# Fitting a minibinder to a mixed surface on a DUF222 domain-containing protein

This site on the DUF222 domain-containing protein posed a problem of mixed chemistry. Its helices display leucine, valine and methionine among arginines and glutamates, so a binder had to cover greasy patches without stranding the charges beside them. All structures and binding changes described here were computed, and none was measured at the bench.

Target sequence: MNHYAIRVRDHWTQHAPERMAALEDPERFFSDLGAQIAAEVSDLAGRLEENPALSVEMRRSSGQTYLKDASRRMTARKIAEEVMMNQHLAWAGDPSLPLDQAREEWEQTRASDENLIAWAERAQDSPYPMHSTVELEDKATEWALPTEFLLGLLEAEIPREYLEANREVLAEAATIRFLREVH

Starting binder, 67 residues: MEYTEAEQLARIVFDIIADSADDGADKRNTIRLLWAAVAYFDSRGMISKDVKEALEEEIRELAERSR

Predicted complex (target, then binder):
Amino acid sequence: MNHYAIRVRDHWTQHAPERMAALEDPERFFSDLGAQIAAEVSDLAGRLEENPALSVEMRRSSGQTYLKDASRRMTARKIAEEVMMNQHLAWAGDPSLPLDQAREEWEQTRASDENLIAWAERAQDSPYPMHSTVELEDKATEWALPTEFLLGLLEAEIPREYLEANREVLAEAATIRFLREVH
Amino acid sequence: MEYTEAEQLARIVFDIIADSADDGADKRNTIRLLWAAVAYFDSRGMISKDVKEALEEEIRELAERSR
């Protein structure tokens, strides 16, 4: 379990005990979430570092919020970490927002399962394999689905009917994605 | 709108995050990340109230187009 996972778990323990109690396997959930956050931080930091003028501006702007400790200097990685942690912690500490109301709001705005159908249909229409093992595993992580489930979807005669037959798998995955995003 | 140096930094970071939505990635997650970024900039005193409100309005417009 990485330090992002520890921070999020500790925050949930302190500020969102009902969400913590709803988890079936907290250790696995936070370990997976921590790995996701690490990847997101690395990606955002990389995007920020690709802009050399941004590095210059960050150094100049840090003088406005002077910190005596060098570990508190603004860097691309520090900004990425703070923004990502702010996103992942934002809702966990709001006791006035009931989880079921937040879930209803999320359900109205989330990525549609139609995207999975379209993805599978595009792959099935190709005369060549469309996805590597790594790409498939990345998709599984994104949707919080077992990789084996996505393989079954790719092989299904009618992807829409495959998803309809497996609503519980999709519902569990949606719950996992909701809990990752709402916190 | 005229930006201070801190606001220019915040603007650049905001635009970098917003551009990731054009890659066909999870646009809803991008929208939530933009809200987190604006909150971070505000907490650091990097942006004025007027700039904060302008960025927030841009996020709302992006979210409506992404539906």
């Amino acid at each position: 379990m990485n330090h992002y996972a520890i921070r999020v778990r500790d925050h949930w323990t302190q500020h969102a005990p009902e969400r913590m109690a709803a988890l079936e396997d907290p250790e696995r959930f936070f370990s997976d979430l921590g790995a996701q956050i690490a990847a997101e931080v690395s990606d955002l930091a990389g995007r920020l570092e690709e802009n050399p003028a941004l590095s210059v501006e960050m150094r100049r702007s840090s003088g406005q919020t002077y910190l005596k400790d060098a570990s508190r200097r603004m860097t691309a990685r520090k900004i990425a970490e703070e923004v990502m942690m702010n996103q992942h912690l934002a809702w966990a500490g709001d006791p006035s927002l009931p989880l079921d109301q937040a879930r209803e709001e999320w359900e109205q705005t989330r990525a549609s399962d139609e995207n999975l159908i379209a993805w599978a249909e595009r792959a099935q229409d190709s005369p060549y394999p469309m996805h590597s093992t790594v790409e498939l595993e990345d998709k599984a992580t994104e949707w919080a689905l077992p990789t084996e489930f996505l393989l079954g979807l790719l092989e299904a005669e009618i992807p829409r009917e495959y998803l309809e037959a497996n609503r519980e798998v999709l519902a569990e995955a949606a719950t996992i994605r909701f809990l990752r995003e709402v916190h | 709108m005229e930006y201070t140096e801190a606001e220019q930094l915040a603007r650049i970071v905001f635009d970098i995050i917003a551009d990731s939505a054009d890659d066909g990635a999870d646009k809803r997650n991008t929208i939530r990340l933009l809200w987190a970024a604006v909150a971070y900039f505000d907490s650091r005193g990097m942006i004025s109230k007027d700039v904060k409100e302008a960025l927030e309005e841009e996020i709302r417009e992006l979210a409506e187009r992404s539906r």

The binder's first helix lay along target R47 to R60, and its second crossed target E82 to Q87. Every mutation was made in the binder, on the current lead, which at first was the starting design.

## 1. R28Q

Binder R28, in helix 2, rested against target T109 and formed a salt bridge with E181. With glutamine there, the variant ranked worse. It could not be placed reliably on the target, perhaps because a shorter, neutral side chain cannot replace that ion pair.

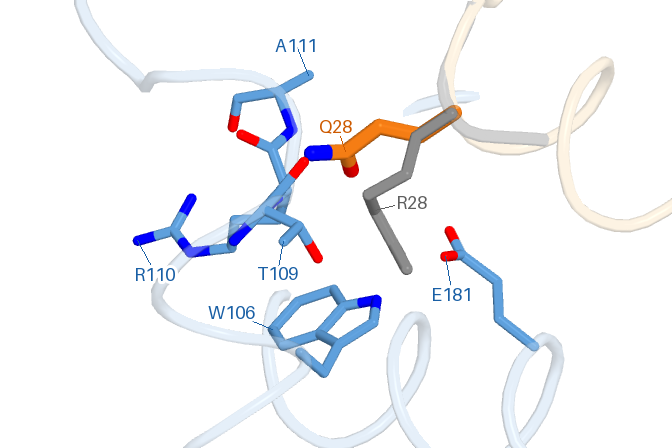
R28Q laid onto the earlier pose near target T109 and E181, with the old side chain gray, the new one orange and target residues blue. The close-ups each come from a single predicted structure, whose polar contacts are dashed; the text counts only contacts that most of the models share.

## 2. E5N and A36V

E5, in helix 1, paired with target R60, while A36, in helix 2, sat against target N86 and Q87 and hydrogen-bonded to N86 through its backbone. The modelled interaction became far weaker. No dependable pose emerged. Valine may have crowded a close approach, but its effect could not be separated from the lost charge.

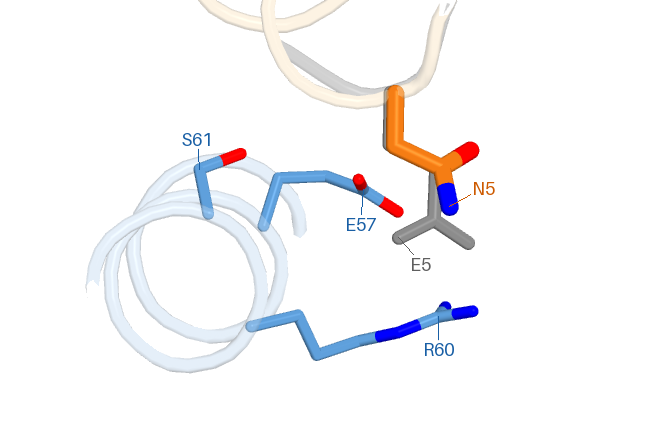
E5N laid onto the earlier pose, with target E57, R60 and S61.

## 3. A39D and R44Y

In helix 2, A39 grazed target N86 and R44 leaned on target M74. This pair ranked far worse and left the binding geometry uncertain. Together the mutations made the binder more negative near target E82, a possible source of repulsion, though neither was tested alone.

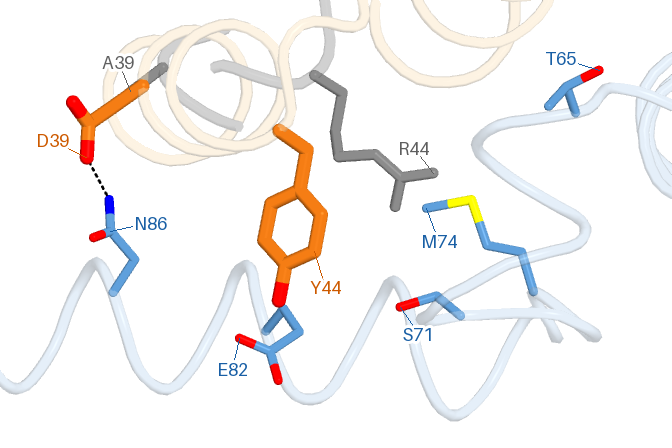
R44Y and A39D with target M74, E82 and N86.

## 4. R28D

Aspartate replaced the arginine that reached target T109 and E181. The variant ranked far worse, with no trustworthy pose. The penalty exceeded glutamine's, as one would expect if a negative charge now faced the target's glutamate.

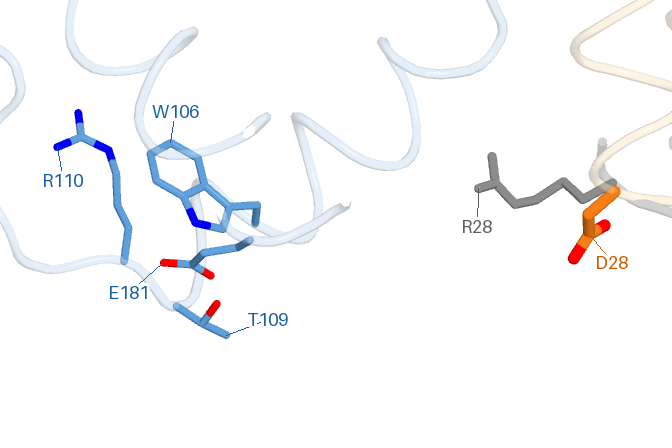
R28D with target T109, R110 and E181.

## 5. L9E and R32Q

L9, in helix 1, nestled among target L54, E57 and M58; R32, in helix 2, only brushed target Q87, W91 and E181. The modelled interaction weakened, and the docking became uncertain. A carboxylate against hydrophobic residues and beside target E57 was the likelier culprit, although R32Q may have contributed.

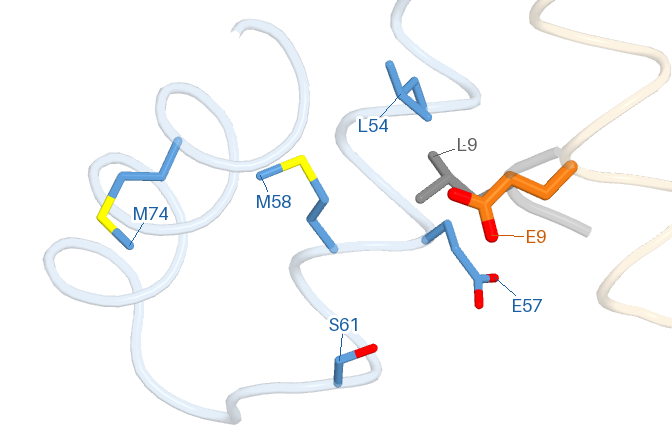
L9E with target L54, E57 and M58.

## 6. A36L

Leucine alone replaced the alanine lying against target N86 and Q87. The result ranked far worse, and no convincing complex formed. Taken with the earlier valine variant, this suggested that helix 2 passed too close to the target here to admit a larger side chain.

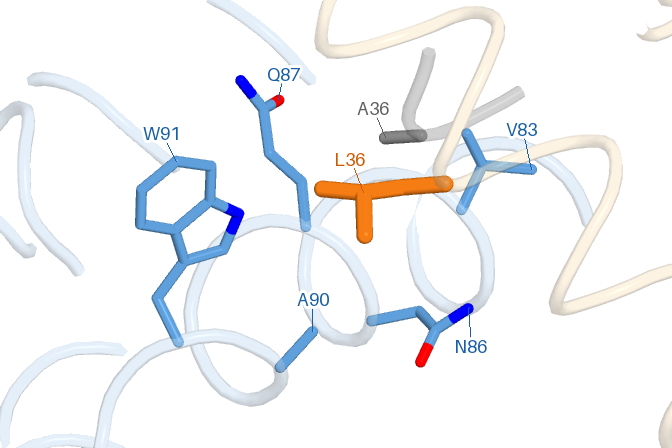
A36L with target V83, N86 and Q87.

## 7. I12Y

I12, in helix 1, made a hydrophobic contact with target L54. Tyrosine gave a weaker modelled interaction. Without a reliable pose the cause was unclear, but a long, rigid ring may fit that leucine less well than a compact aliphatic group.

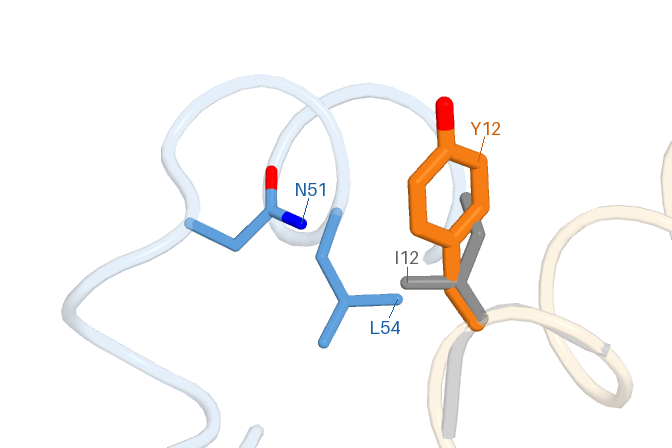
I12Y laid onto the earlier pose, with target N51 and L54.

## 8. L33V

L33, in helix 2, touched target V83, M84 and Q87. The valine variant ranked better and became the current lead. V33 kept only the M84 contact, but neighboring binder R32 now lay against target W91 and formed a salt bridge with E181. Trimming the side chain may have let the helix settle more favorably.

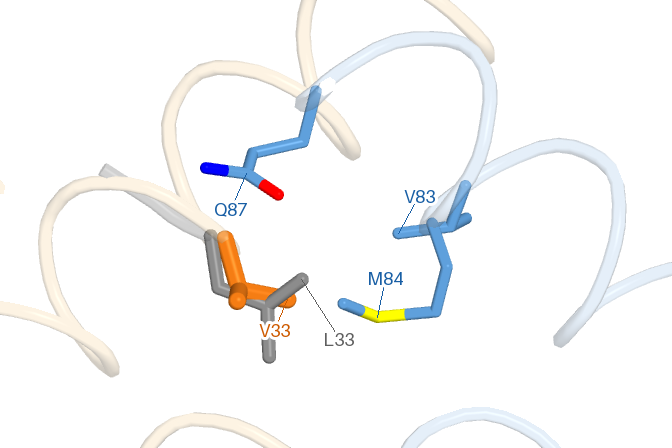
L33V with target V83, M84 and Q87.

## 9. V13Q and I16F

Both positions lie in helix 1, where V13 contacted target L48 and L54, and I16 contacted those leucines plus R47 and N51. The modelled interaction was much weaker, with no well-defined placement. A polar amide on the leucine patch, an oversized ring, or both could have been responsible.

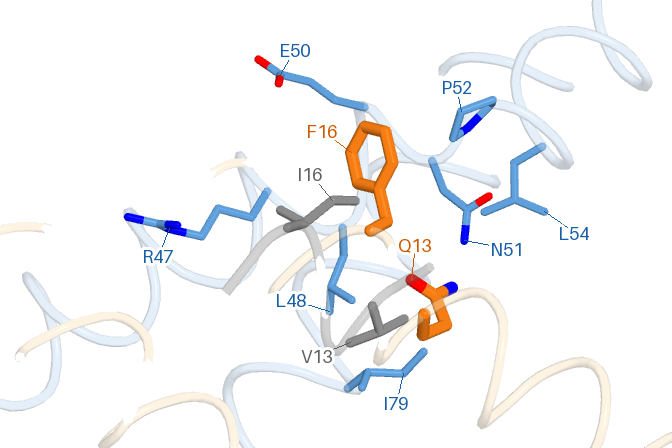
I16F and V13Q with target R47, L48, N51 and L54.

## 10. I17R and R28K

I17, in helix 1, touched target L44, while R28 lay against target T109 and R110 and paired with E181. This variant ranked far worse and yielded no credible pose. Lysine kept the charge but lacked arginine's reach and hydrogen-bonding geometry, and I17R put a charge beside a leucine. Either could explain the loss.

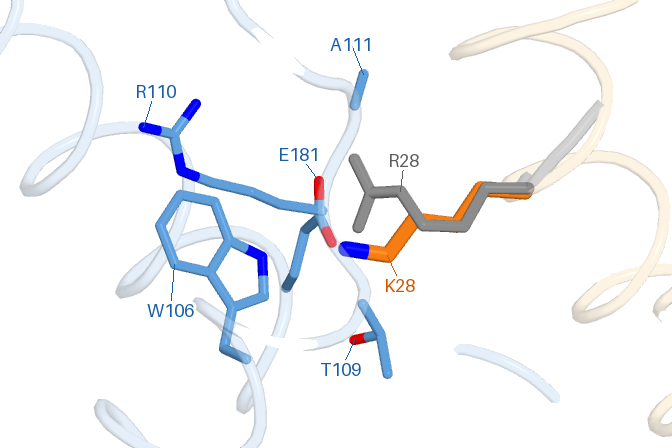
R28K laid onto the earlier pose, with target T109, R110 and E181.

## 11. L9R

Arginine replaced the leucine seated on target L54, E57 and M58. The modelled interaction weakened. R9 only skimmed L54 and E57, and packing was also lost between binder E5 and target R60 and between binder I12 and target A53. With both charges now tried, position 9 appeared to need a nonpolar side chain, despite the nearby glutamate.

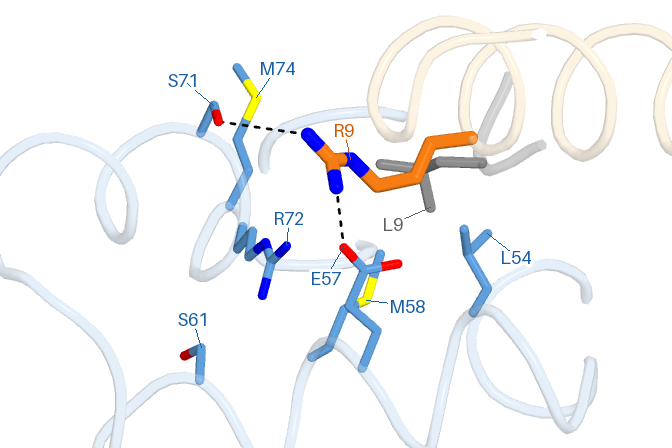
L9R with target L54, E57 and M58.

## 12. A37W

A37, in helix 2, sat directly on target V83. With tryptophan the design ranked far worse, and its position on the target was unresolved. An indole probably could not fit where a methyl group had sufficed.

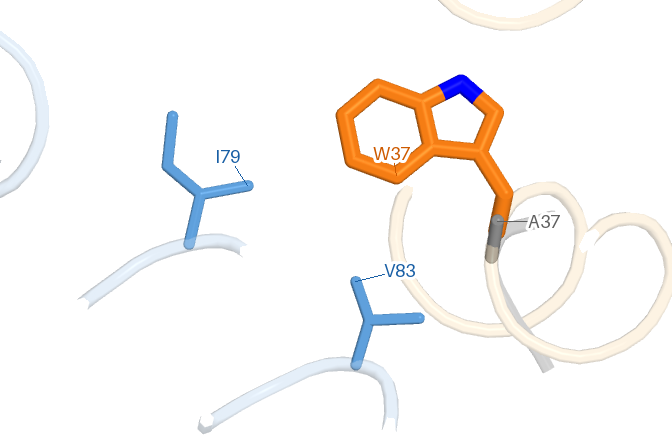
A37W with target I79 and V83.

## 13. E5S and Q8R

In helix 1, E5 formed a salt bridge with target R60, and Q8 rested on target E57. The modelled interaction grew stronger, making this the current lead. S5 hydrogen-bonded to E57, and R8 formed a salt bridge with it despite lying near the like-charged R60. Binder R28 lost its bridge to target E181, so that pairing was not indispensable. Better complementarity around E57 plausibly drove the gain, though neither mutation could claim it alone.

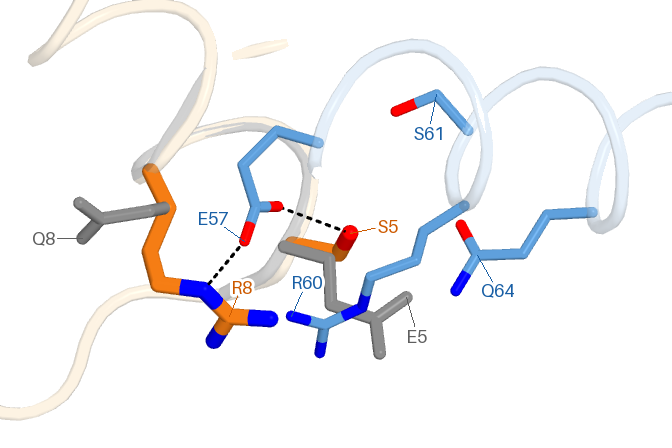
E5S and Q8R near target E57 and R60, with the old binder laid onto the new pose.

## 14. I16M and Y40H

I16 contacted target R47, L48 and N51, and Y40, in helix 2, covered target E82 and V83. The variant ranked far worse. M16 lost N51, while H40 kept both neighbors and added a hydrogen bond to E82. The pose shifted, bringing binder R28 onto target T109 and breaking the bond between binder S5 and target E57. The new polar contacts apparently could not offset a poorer fit at one or both positions.

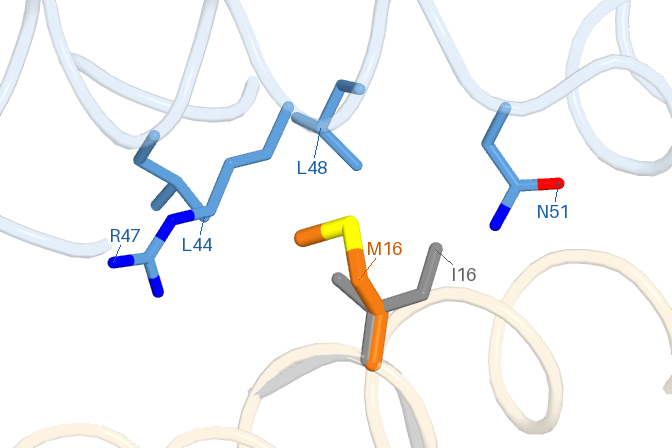
I16M near target R47, L48 and N51, with the old binder laid onto the new pose.

## 15. L9I and A54E

L9 lay on target L54, E57 and M58, whereas binder A54, in helix 3, had no consistent target contact. This combination ranked better and was carried forward. I9 touched the same residues, and binder E54 stayed clear of the interface. The pose shifted and S5 lost its hydrogen bond to target E57. Isoleucine preserved the nonpolar character, but the contacts did not explain the gain or show which mutation caused it.

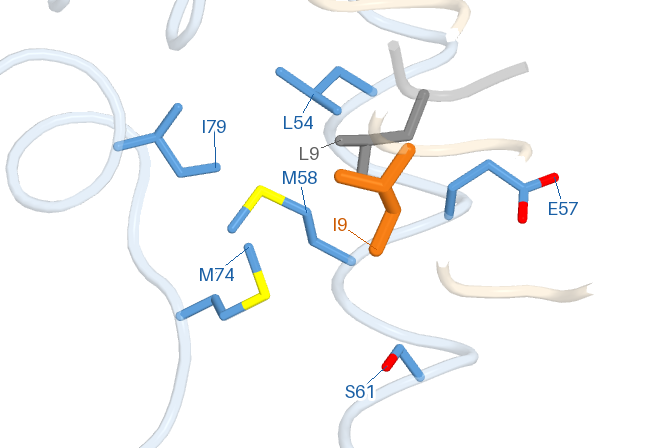
L9I with target L54, E57 and M58.

## 16. A39S

Serine replaced the alanine that lightly touched target N86. The modelled interaction was essentially unchanged, so the current lead stood. S39 gained a hydrogen bond to N86, which may merely have replaced bonds to water.

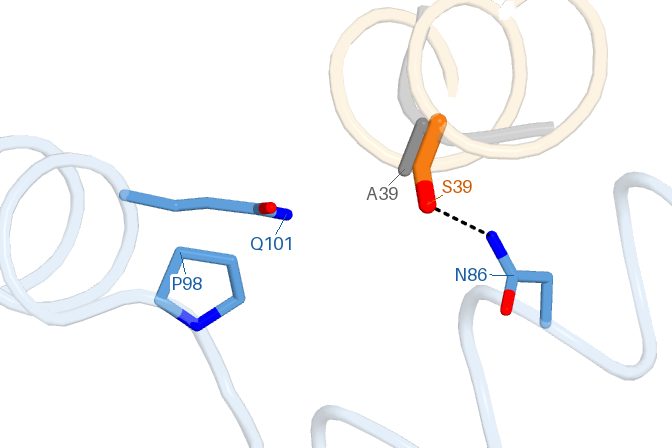
A39S with target N86, P98 and Q101.

## 17. S20Y and R32K

S20, in helix 1, just reached target R47, and R32 had glancing contacts with target Q87, E105, E181 and V182. The variant ranked about the same and was not kept. Y20 lay against target R47 and hydrogen-bonded to D43, while K32 bonded to the backbone of target E181. Binder D23 also paired with target R47, and binder R28 bonded to the backbone of target T109. These peripheral contacts may have gained little over solvation, or the two mutations may have offset each other.

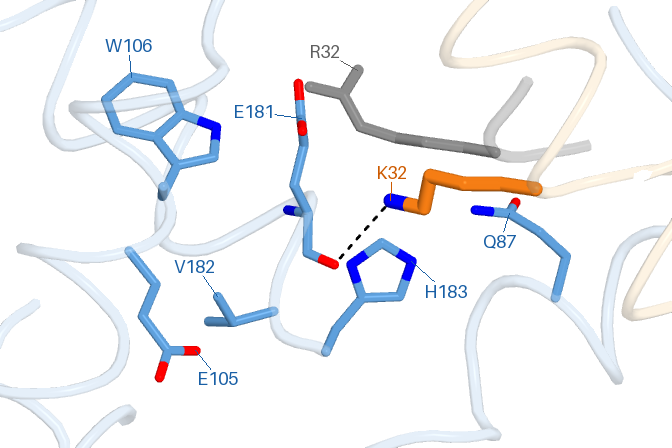
R32K with target Q87, E105, E181 and V182.

## The final design

The best design was variant 15, carrying E5S, Q8R, L9I, L33V and A54E. It ranked far better than the start, and its interface was predicted with confidence.

Final sequence: MEYTSAERIARIVFDIIADSADDGADKRNTIRVLWAAVAYFDSRGMISKDVKEELEEEIRELAERSR

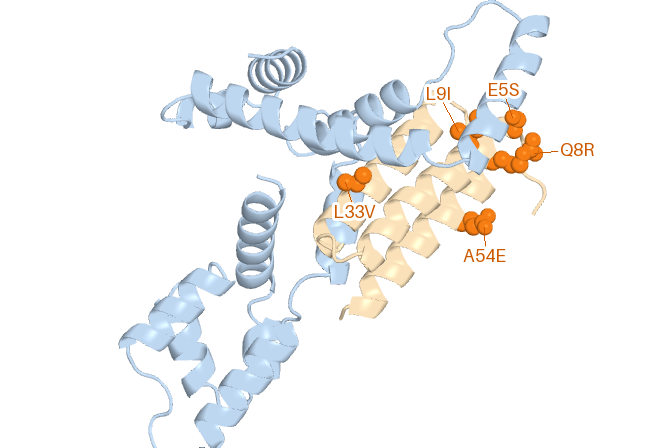
The whole final complex, with the target pale blue, the binder pale orange and side chains that differ from the start as orange spheres.

## What this target wants from a binder

The predictions favored an aliphatic face on helix 1, with binder I9, I12, V13, I16 and I17 covering target L44, L48, L54 and M58. Variants that put charged, polar or aromatic side chains on this face all ranked worse, though several carried a second mutation.

On helix 2 they favored small side chains: binder V33 on target M84, A36 against target N86 and Q87, and A37 on target V83. Bulk at 36 or 37 was heavily penalized. Binder Y40, over target I79, E82 and V83, and M46, on target M74, completed the packing, although neither was tested alone.

Around this core, the predictions favored arginine at binder position 8, introduced with serine at 5, facing target E57. They also favored arginine at 28, facing target E181, where neutral and acidic replacements were costly. Extra hydrogen bonds at the edges brought no clear predicted benefit, and the main things to avoid were charge on the hydrophobic face and bulk where the helices came closest.